# Reading a minibinder's interface, substitution by substitution

The starting design is a 71-residue helical minibinder. Its target is an antitoxin Xre/MbcA/ParS-like toxin-binding domain-containing protein from Cytophagales, possibly represented here by a single domain. Every structure and binding effect described here comes from computation, and none has been measured.

Target sequence: MKEQSQSTPNLLNEPAVMYGHTNYYSLAEHDISKNYIKAILEVSKLSLNELMAIIPISIDTYKRKTEFNPPVTEKILEIEEVYRTGLNAFGEGFHTWMATENVAMGGIIPKKLLSNSFGVRKLLDEIGRMEHGVLA

Starting binder: SEEEKEEEIKKLIKYLMGALMIGASQGEKNLEELMKKLFKQYIKENKLKLSEEEEKYVEDRIDSFIEALEN

Predicted structure:
């Protein structure tokens, strides 16, 4: 068993969760630090205002606190999964795709789908379709 | 080396996919023509040498991607 420092099992502090691993579900029950959230803002290139439209807390709450409850964790992990998956598959053009009105999707801006879990699932399905093509 | 070539092809594929994502988002009507133009430009600017088999692999991957973008 480990005898060195134990990660705080109730708090996600750094994006230690790596690409290609599928345990986001288990991590969603943890609290999350502001440092983790800032790292995800860098990965996603979302502005703070865009993030505040997605997560279930006010900007005043975000400014006051350094740690946040699982509903915030869940949204941040969803955002991380979308962007890490898309950037790994398509590179930096993925940021442009997420930010641009998409005619094939009926004129929506894909990152607007981050606001709820059904939209996140649609994004992940689209990423998979685009990565493997219609024949996949 | 074989590993360096594999990495170069991955970079090319990611570049083409990213550029085609931008084109599709902007309503580009002929993504296949855009892909062929960008492919030739990338090869020329990066002095990349691909065999016929490697070119076909890249084109097949990108054709599948274009299908997914358009459908």
């Amino acid at each position: 068993m480990k005898e060195q420092s134990q990660s705080t099992p109730n708090l996600l502090n750094e994006p230690a969760v790596m690409y290609g691993h599928t345990n986001y579900y288990s991590l969603a029950e943890h609290d999350i630090s502001k440092n983790y959230i800032k790292a995800i803002l860098e990965v996603s290139k979302l502005s703070l205002n865009e993030l505040m439209a997605i997560i279930p807390i006010s900007i005043d709450t975000y400014k006051r606190k350094t740690e946040f409850n699982p509903p915030v964790t869940e949204k941040i992990l969803e955002i991380e999964e979308v962007y890490r998956t898309g950037l790994n598959a398509f590179g930096e053009g993925f940021h442009t795709w997420m930010a641009t009105e998409n005619v094939a999707m009926g004129g929506i801006i894909p990152k607007k789908l981050l606001s709820n879990s059904f939209g996140v699932r649609k994004l992940l399905d689209e990423i998979g379709r685009m990565e493997h093509g219609v024949l996949a | 080396s074989e590993e360096e070539k594999e990495e170069e092809i991955k970079k090319l594929i990611k570049y083409l996919m990213g550029a085609l994502m931008i084109g599709a988002s902007q309503g580009e009507k002929n993504l296949e023509e855009l892909m062929k133009k960008l492919f030739k430009q990338y090869i020329k600017e990066n002095k990349l040498k691909l065999s016929e088999e490697e070119e076909k692999y890249v084109e097949d991957r990108i054709d599948s991607f274009i299908e997914a973008l358009e459908n």

The binder meets the target with its first and third helices. On helix 1, K14 hydrogen-bonds to the backbone of target N88, and both K14 and M17 lean on target F90. Binder M21 sits among target F90, F94, W97 and M130, while binder I22 and S25 touch target T96 and T100, respectively. On helix 3, F65, A68 and L69 gather around target M130. Binder F65 also reaches target F90, and the backbone of binder A68 hydrogen-bonds to target R129.

Each step alters the incumbent, the best design so far, and is compared with it. Substitutions always refer to the binder.

## F65Y/E67A

How would F65Y/E67A change the interaction with the target? It is predicted to weaken it, and the starting design stays.

The variant has no reliable modelled pose. Binder F65 lies against target F90 and M130, a greasy setting that may not suit tyrosine's hydroxyl. Binder E67 has no lasting target contact, but losing its charge could also matter.

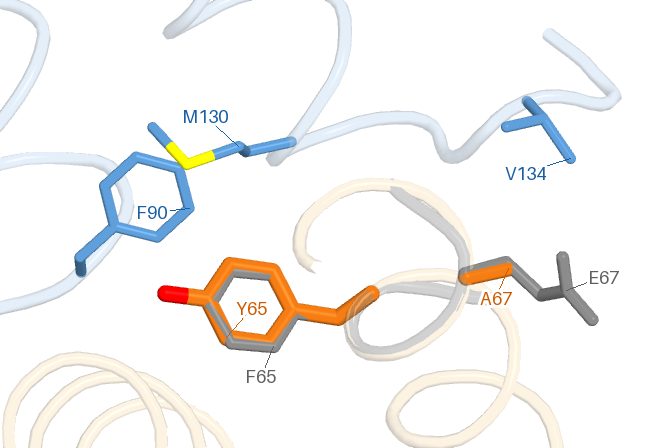
F65Y/E67A laid onto the earlier design's pose near target F90, M130 and V134, with old side chains gray, new ones orange and target residues blue. Dashes in these pictures mark polar contacts in a single prediction; only those that persist from model to model count as bonds in the text.

## S25Y

Does S25Y improve or worsen binding? It worsens it in the prediction, so the substitution is dropped.

Binder S25 rests against target T100, whereas the tyrosine variant cannot be placed with confidence. An aromatic ring may need more room than this end of helix 1 offers.

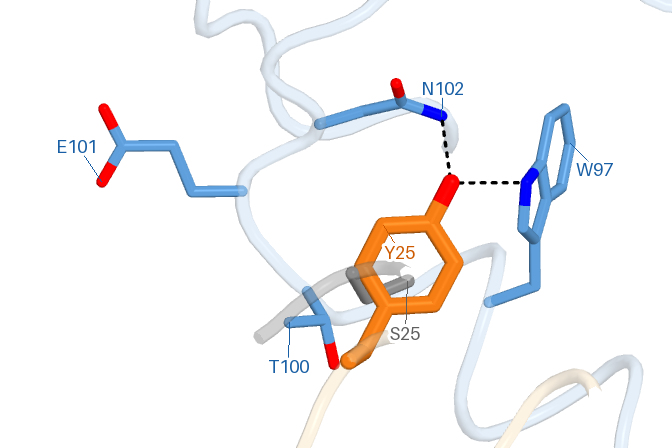
S25Y beside target W97, T100, E101 and N102.

## S25N

Might S25N make this a weaker binder? Yes, the prediction is weaker, and serine stays.

Asparagine is polar like serine and much smaller than tyrosine, yet it too leaves the pose uncertain. Polarity alone seems insufficient beside target T100, where even modest extra bulk may be unwelcome.

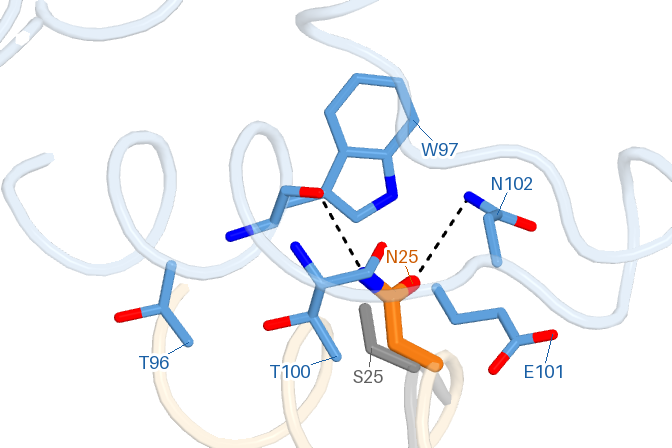
S25N beside target T96, W97, T100, E101 and N102.

## A19K/E67K

What would A19K/E67K do to the interaction? It is expected to strengthen it, and both lysines enter the incumbent.

Neither position, on helices 1 and 3, holds a steady target contact before or after. The gains appear elsewhere: binder M17 meets target V134, binder R61 hydrogen-bonds to that residue's backbone, and binder S25 hydrogen-bonds to target N102. The added positive charge may shift how the binder settles, though neither lysine can be credited alone.

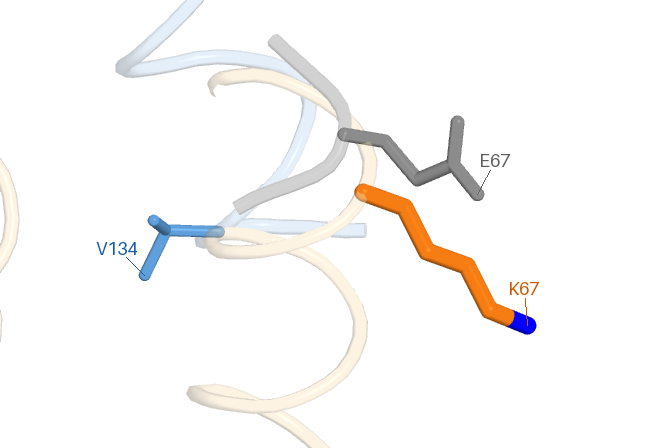
E67K, from the A19K/E67K pair, with target V134.

## I22V

Is binding better or worse with I22V? Better, by prediction, and valine is carried forward.

Binder I22 touches target T96. Valine keeps that contact and adds target W97, while binder K14 picks up target G91. Being one carbon shorter but still branched and nonpolar, valine plausibly lets helix 1 nestle closer.

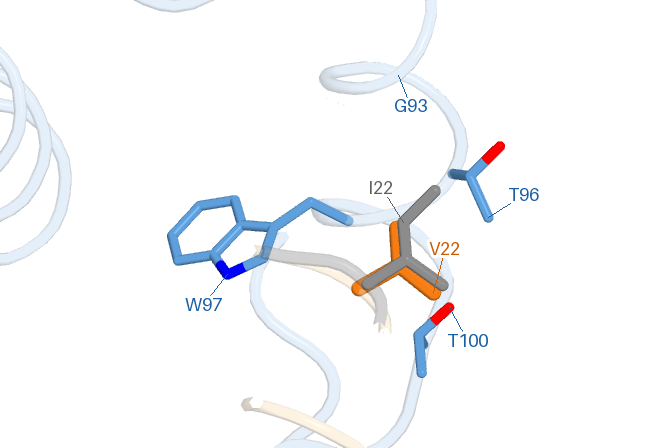
I22V among target G93, T96, W97 and T100.

## S64K

Would S64K leave the binder weaker? Not weaker, just about equivalent in the model, so the incumbent stands.

On helix 3, S64 only grazes target G133, and the longer lysine reaches A136, the target's last residue. A contact with a possibly mobile chain end may be worth little.

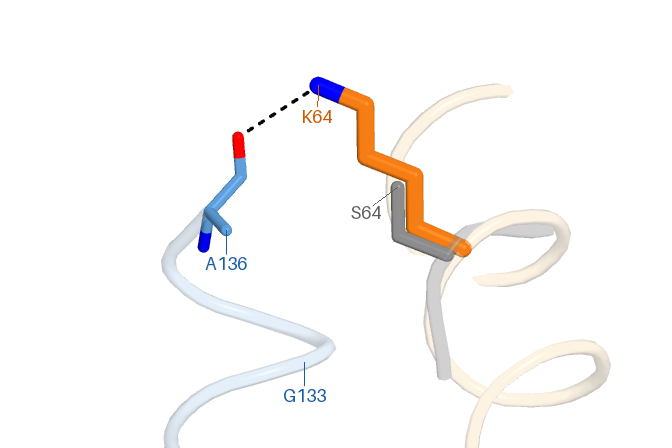
S64K near target G133 and A136.

## K14A

How would K14A affect the interaction? It is predicted to weaken it greatly, and lysine stays.

Binder K14 hydrogen-bonds to the backbone of target N88 and lies along target F90 and G91. Alanine loses the bond and scarcely brushes the other residues. Binder R61 also loses its bond to target V134. Lysine's long stem and charged tip appear to anchor this edge of the interface.

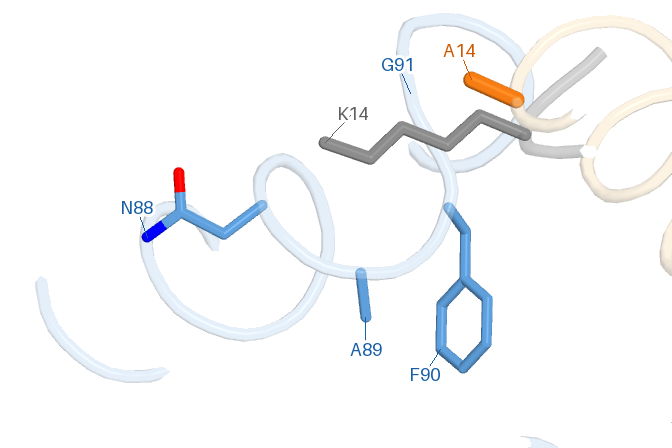
K14A beside target N88, A89, F90 and G91.

## M21W

Does M21W help or hurt binding? It hurts predicted binding badly and is discarded.

In the incumbent, M21 nestles against target F90, W97 and M130. Tryptophan keeps these and adds target F94, E126 and I127, while binder K14 gains target A89. The longer contact list does not explain the loss. Perhaps the rigid ring strains a pocket that flexible methionine fills comfortably.

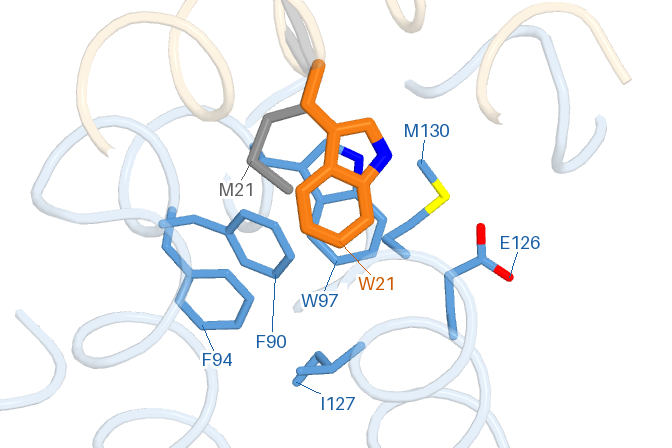
M21W among target F90, F94, W97, E126, I127 and M130.

## Q26K

Could Q26K make this a weaker binder? Not weaker; the prediction is in fact stronger, and K26 joins the incumbent.

Glutamine and lysine both rest on target T100 from the end of helix 1, so the contacts do not account for the gain. Added positive charge is a possible cause.

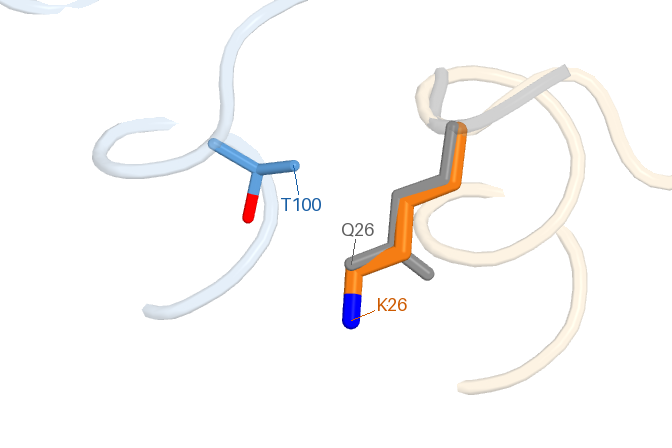
Q26K next to target T100.

## F65A

How would F65A change the interaction? It is expected to weaken it sharply, so phenylalanine remains.

The ring of binder F65 spans target F90 and M130, but alanine only skims target V134. Binder M21 gains target F94 without making up the loss. Together with the earlier tyrosine variant, this suggests the site prefers a large, wholly nonpolar side chain.

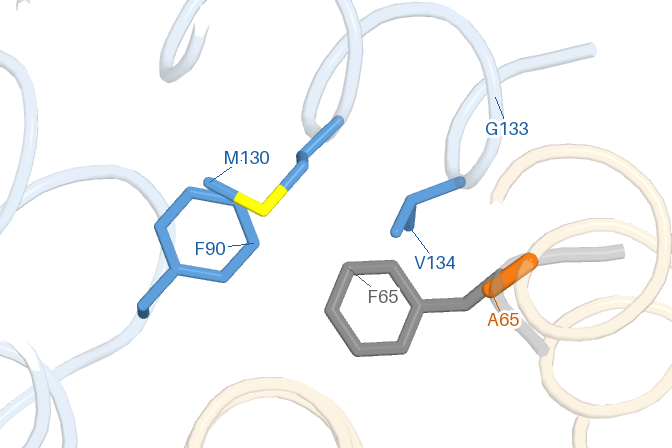
F65A with target F90, M130, G133 and V134.

## S25T/A68E

Does S25T/A68E improve or worsen binding? It worsens it severely in the prediction, and neither substitution is kept.

By now, binder S25 hydrogen-bonds to target W97 and N102, nestles against N102, and forms a backbone-to-backbone bond with target V103. Binder A68 bonds through its backbone to target R129. The variant has no dependable pose. Threonine's methyl could crowd the first site, or glutamate could put a charge too near the nonpolar patch, and this step cannot separate the two.

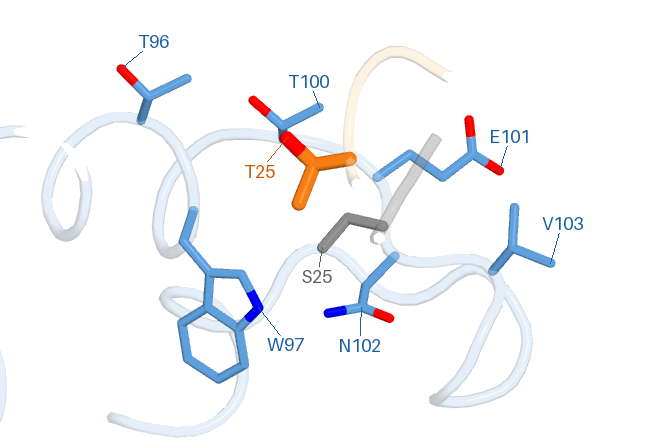
S25T, from the S25T/A68E pair, among target T96, W97, T100, E101, N102 and V103.

## K14R/G18A

Would K14R/G18A give a weaker binder? Yes, a much weaker one by prediction, and the incumbent stands.

Arginine preserves binder K14's bond to target N88 and its contact with F90, but loses target G91. Binder G18 lightly brushes target F90 and G93, whereas alanine presses on G93. That methyl may prop the helices apart, or arginine's broader tip may fit poorly.

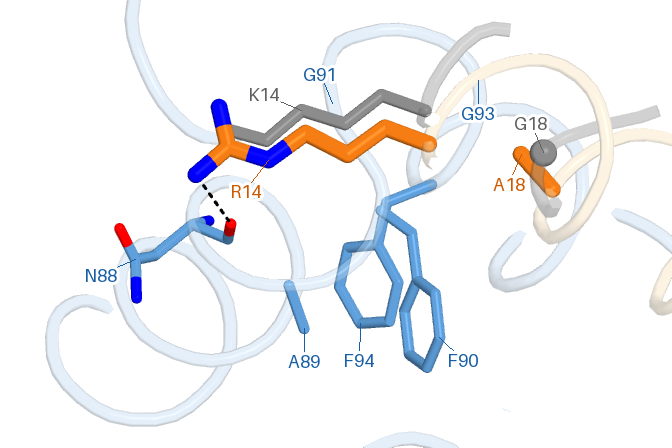
K14R/G18A beside target N88, A89, F90, G91, G93 and F94.

## R61K

What would R61K do to the interaction? It likely would not change it, the model suggests, so arginine stays.

Binder R61, on helix 3, has no steady target contact in this incumbent. Lysine keeps the charge and hydrogen-bonds to the backbone of target V134. A peripheral bond like this may offer little over bonding to water.

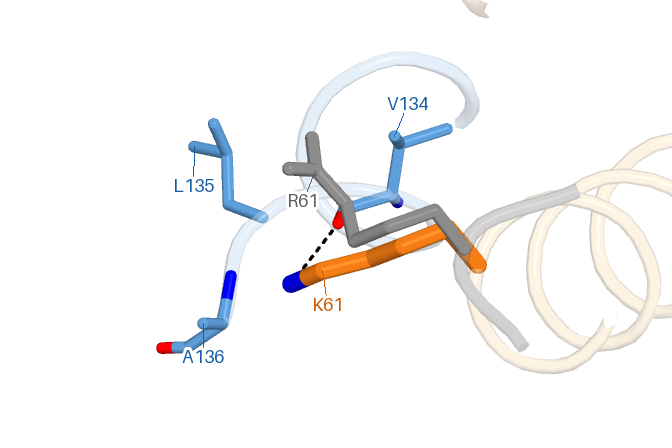
R61K near target V134, L135 and A136.

## S25P

Is binding better or worse with S25P? Far worse, as computed, and serine is retained.

Proline gives up binder S25's bonds to target W97, N102 and V103, and holds no steady contact. Binder V22 loses target W97, although binder M21 gains target G93 and F94. Proline has neither a hydroxyl nor a backbone NH and can distort a helix. Like every replacement tried here, it is also bulkier than serine.

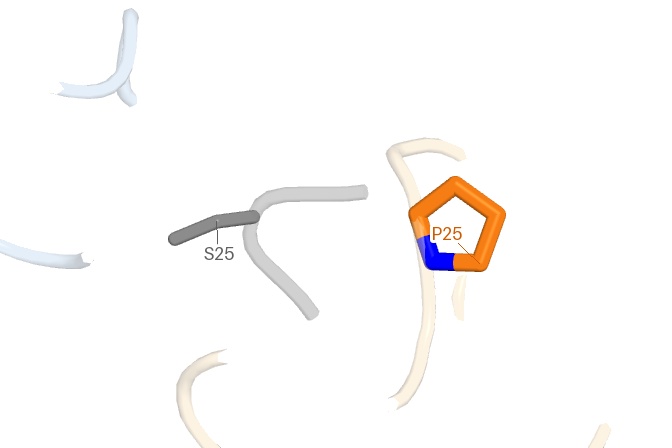
S25P with the old binder laid onto the new pose, and no target residue near enough to be drawn.

## M17K/A68V

Might M17K/A68V weaken the binder? No, it is predicted to strengthen it, and both substitutions are carried forward.

On helix 1, K17 touches target F90 as methionine did, presumably through its carbon stem, while binder K14 loses that contact. On helix 3, V68 keeps the backbone bond to target R129 and adds packing against target R129 and G133. Valine may fill spare room, but the lysine could contribute too.

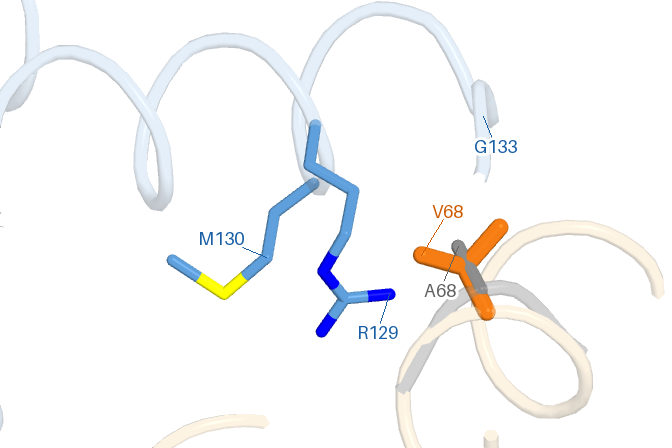
A68V, from the M17K/A68V pair, beside target R129, M130 and G133.

## V22T/G27Y

How would V22T/G27Y alter the interaction? It is expected to weaken it greatly, so the pair is dropped.

Binder V22 sits against target T96 and W97, and binder G27, in the loop after helix 1, just brushes target V103. No trustworthy pose emerges for the variant. Threonine makes a nonpolar contact more polar, while tyrosine may hinder a turn that needs glycine's flexibility. Either could be responsible.

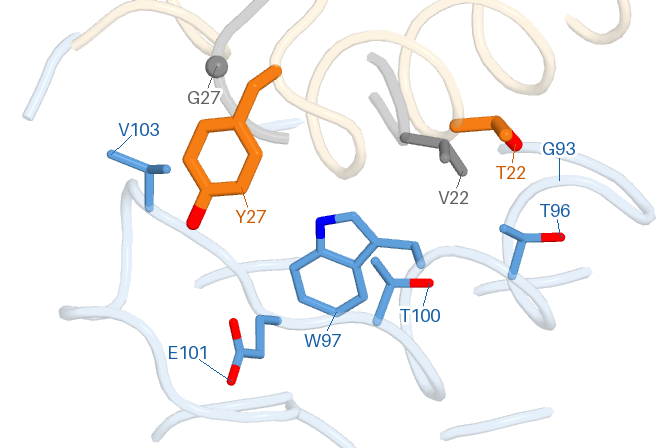
V22T/G27Y near target G93, T96, W97, T100, E101 and V103.

## V22A/G27P

Does V22A/G27P help or hurt binding? It hurts it heavily in the prediction, and the incumbent is unchanged.

The pose is again uncertain. Alanine offers less surface to target T96 and W97, and proline restricts the binder's loop near target V103. Both this pair and the previous one remove binder V22 and G27 together, so neither residue's importance is isolated.

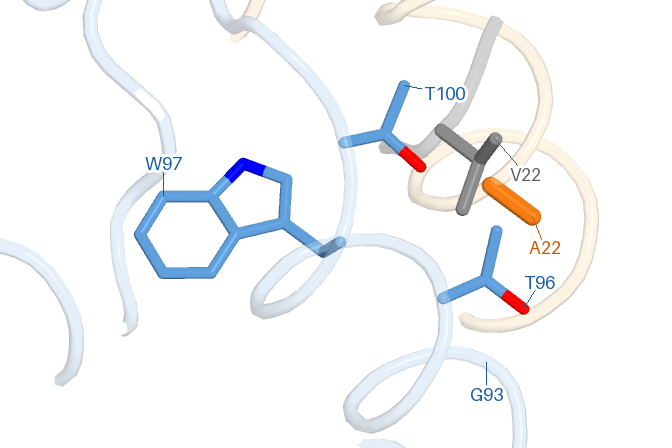
V22A, from the V22A/G27P pair, with target G93, T96, W97 and T100.

## V68I

Would V68I make this a weaker binder? Not weaker, just comparable by prediction, and valine stays.

Isoleucine keeps the contact with target G133 and gains target M130, but gives up both the packing and the backbone bond with target R129. The exchange appears roughly even.

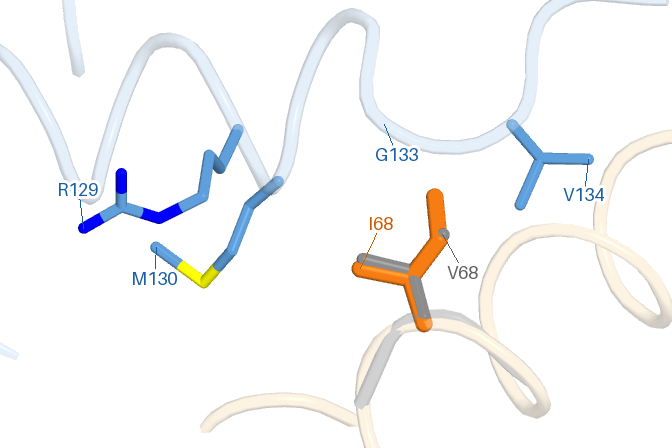
V68I beside target R129, M130, G133 and V134.

## What this target wants from a binder

The best design overall carries M17K/A19K/I22V/Q26K/E67K/A68V. It has a confidently modelled interface and is predicted to bind far better than the starting design.

Final binder: SEEEKEEEIKKLIKYLKGKLMVGASKGEKNLEELMKKLFKQYIKENKLKLSEEEEKYVEDRIDSFIKVLEN

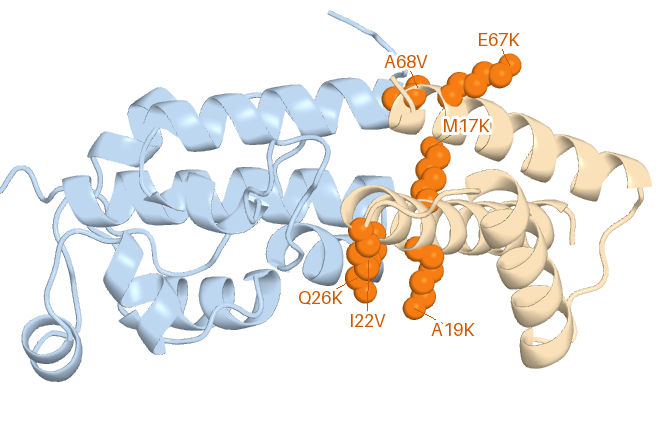
The final complex, with the target pale blue, the binder pale orange and side chains that differ from the start as orange spheres.

The predictions favor a closely fitted nonpolar center over target F90, W97 and M130. The binder supplies it with flexible methionine at 21, phenylalanine at 65 and compact valine at 22. Valine or isoleucine suits binder position 68, beside target G133. Binder L69 and N71 touch target M130 and L135, respectively, but neither was varied.

At the edges, the predictions favor lysine at binder position 14 for the backbone of target N88, and serine at 25 for target W97, N102 and V103. Lysines at binder positions 17, 19, 26 and 67 all accompany predicted gains, though only K26 was tested alone, and lysines at 61 and 64 make little difference.

The predictions argue against shrinking binder K14 or F65, enlarging M21 to tryptophan, or replacing S25. Binder G18 and G27 are safest left alone, although the evidence comes only from paired substitutions. Throughout, a good fit appears to matter more than touching additional target residues.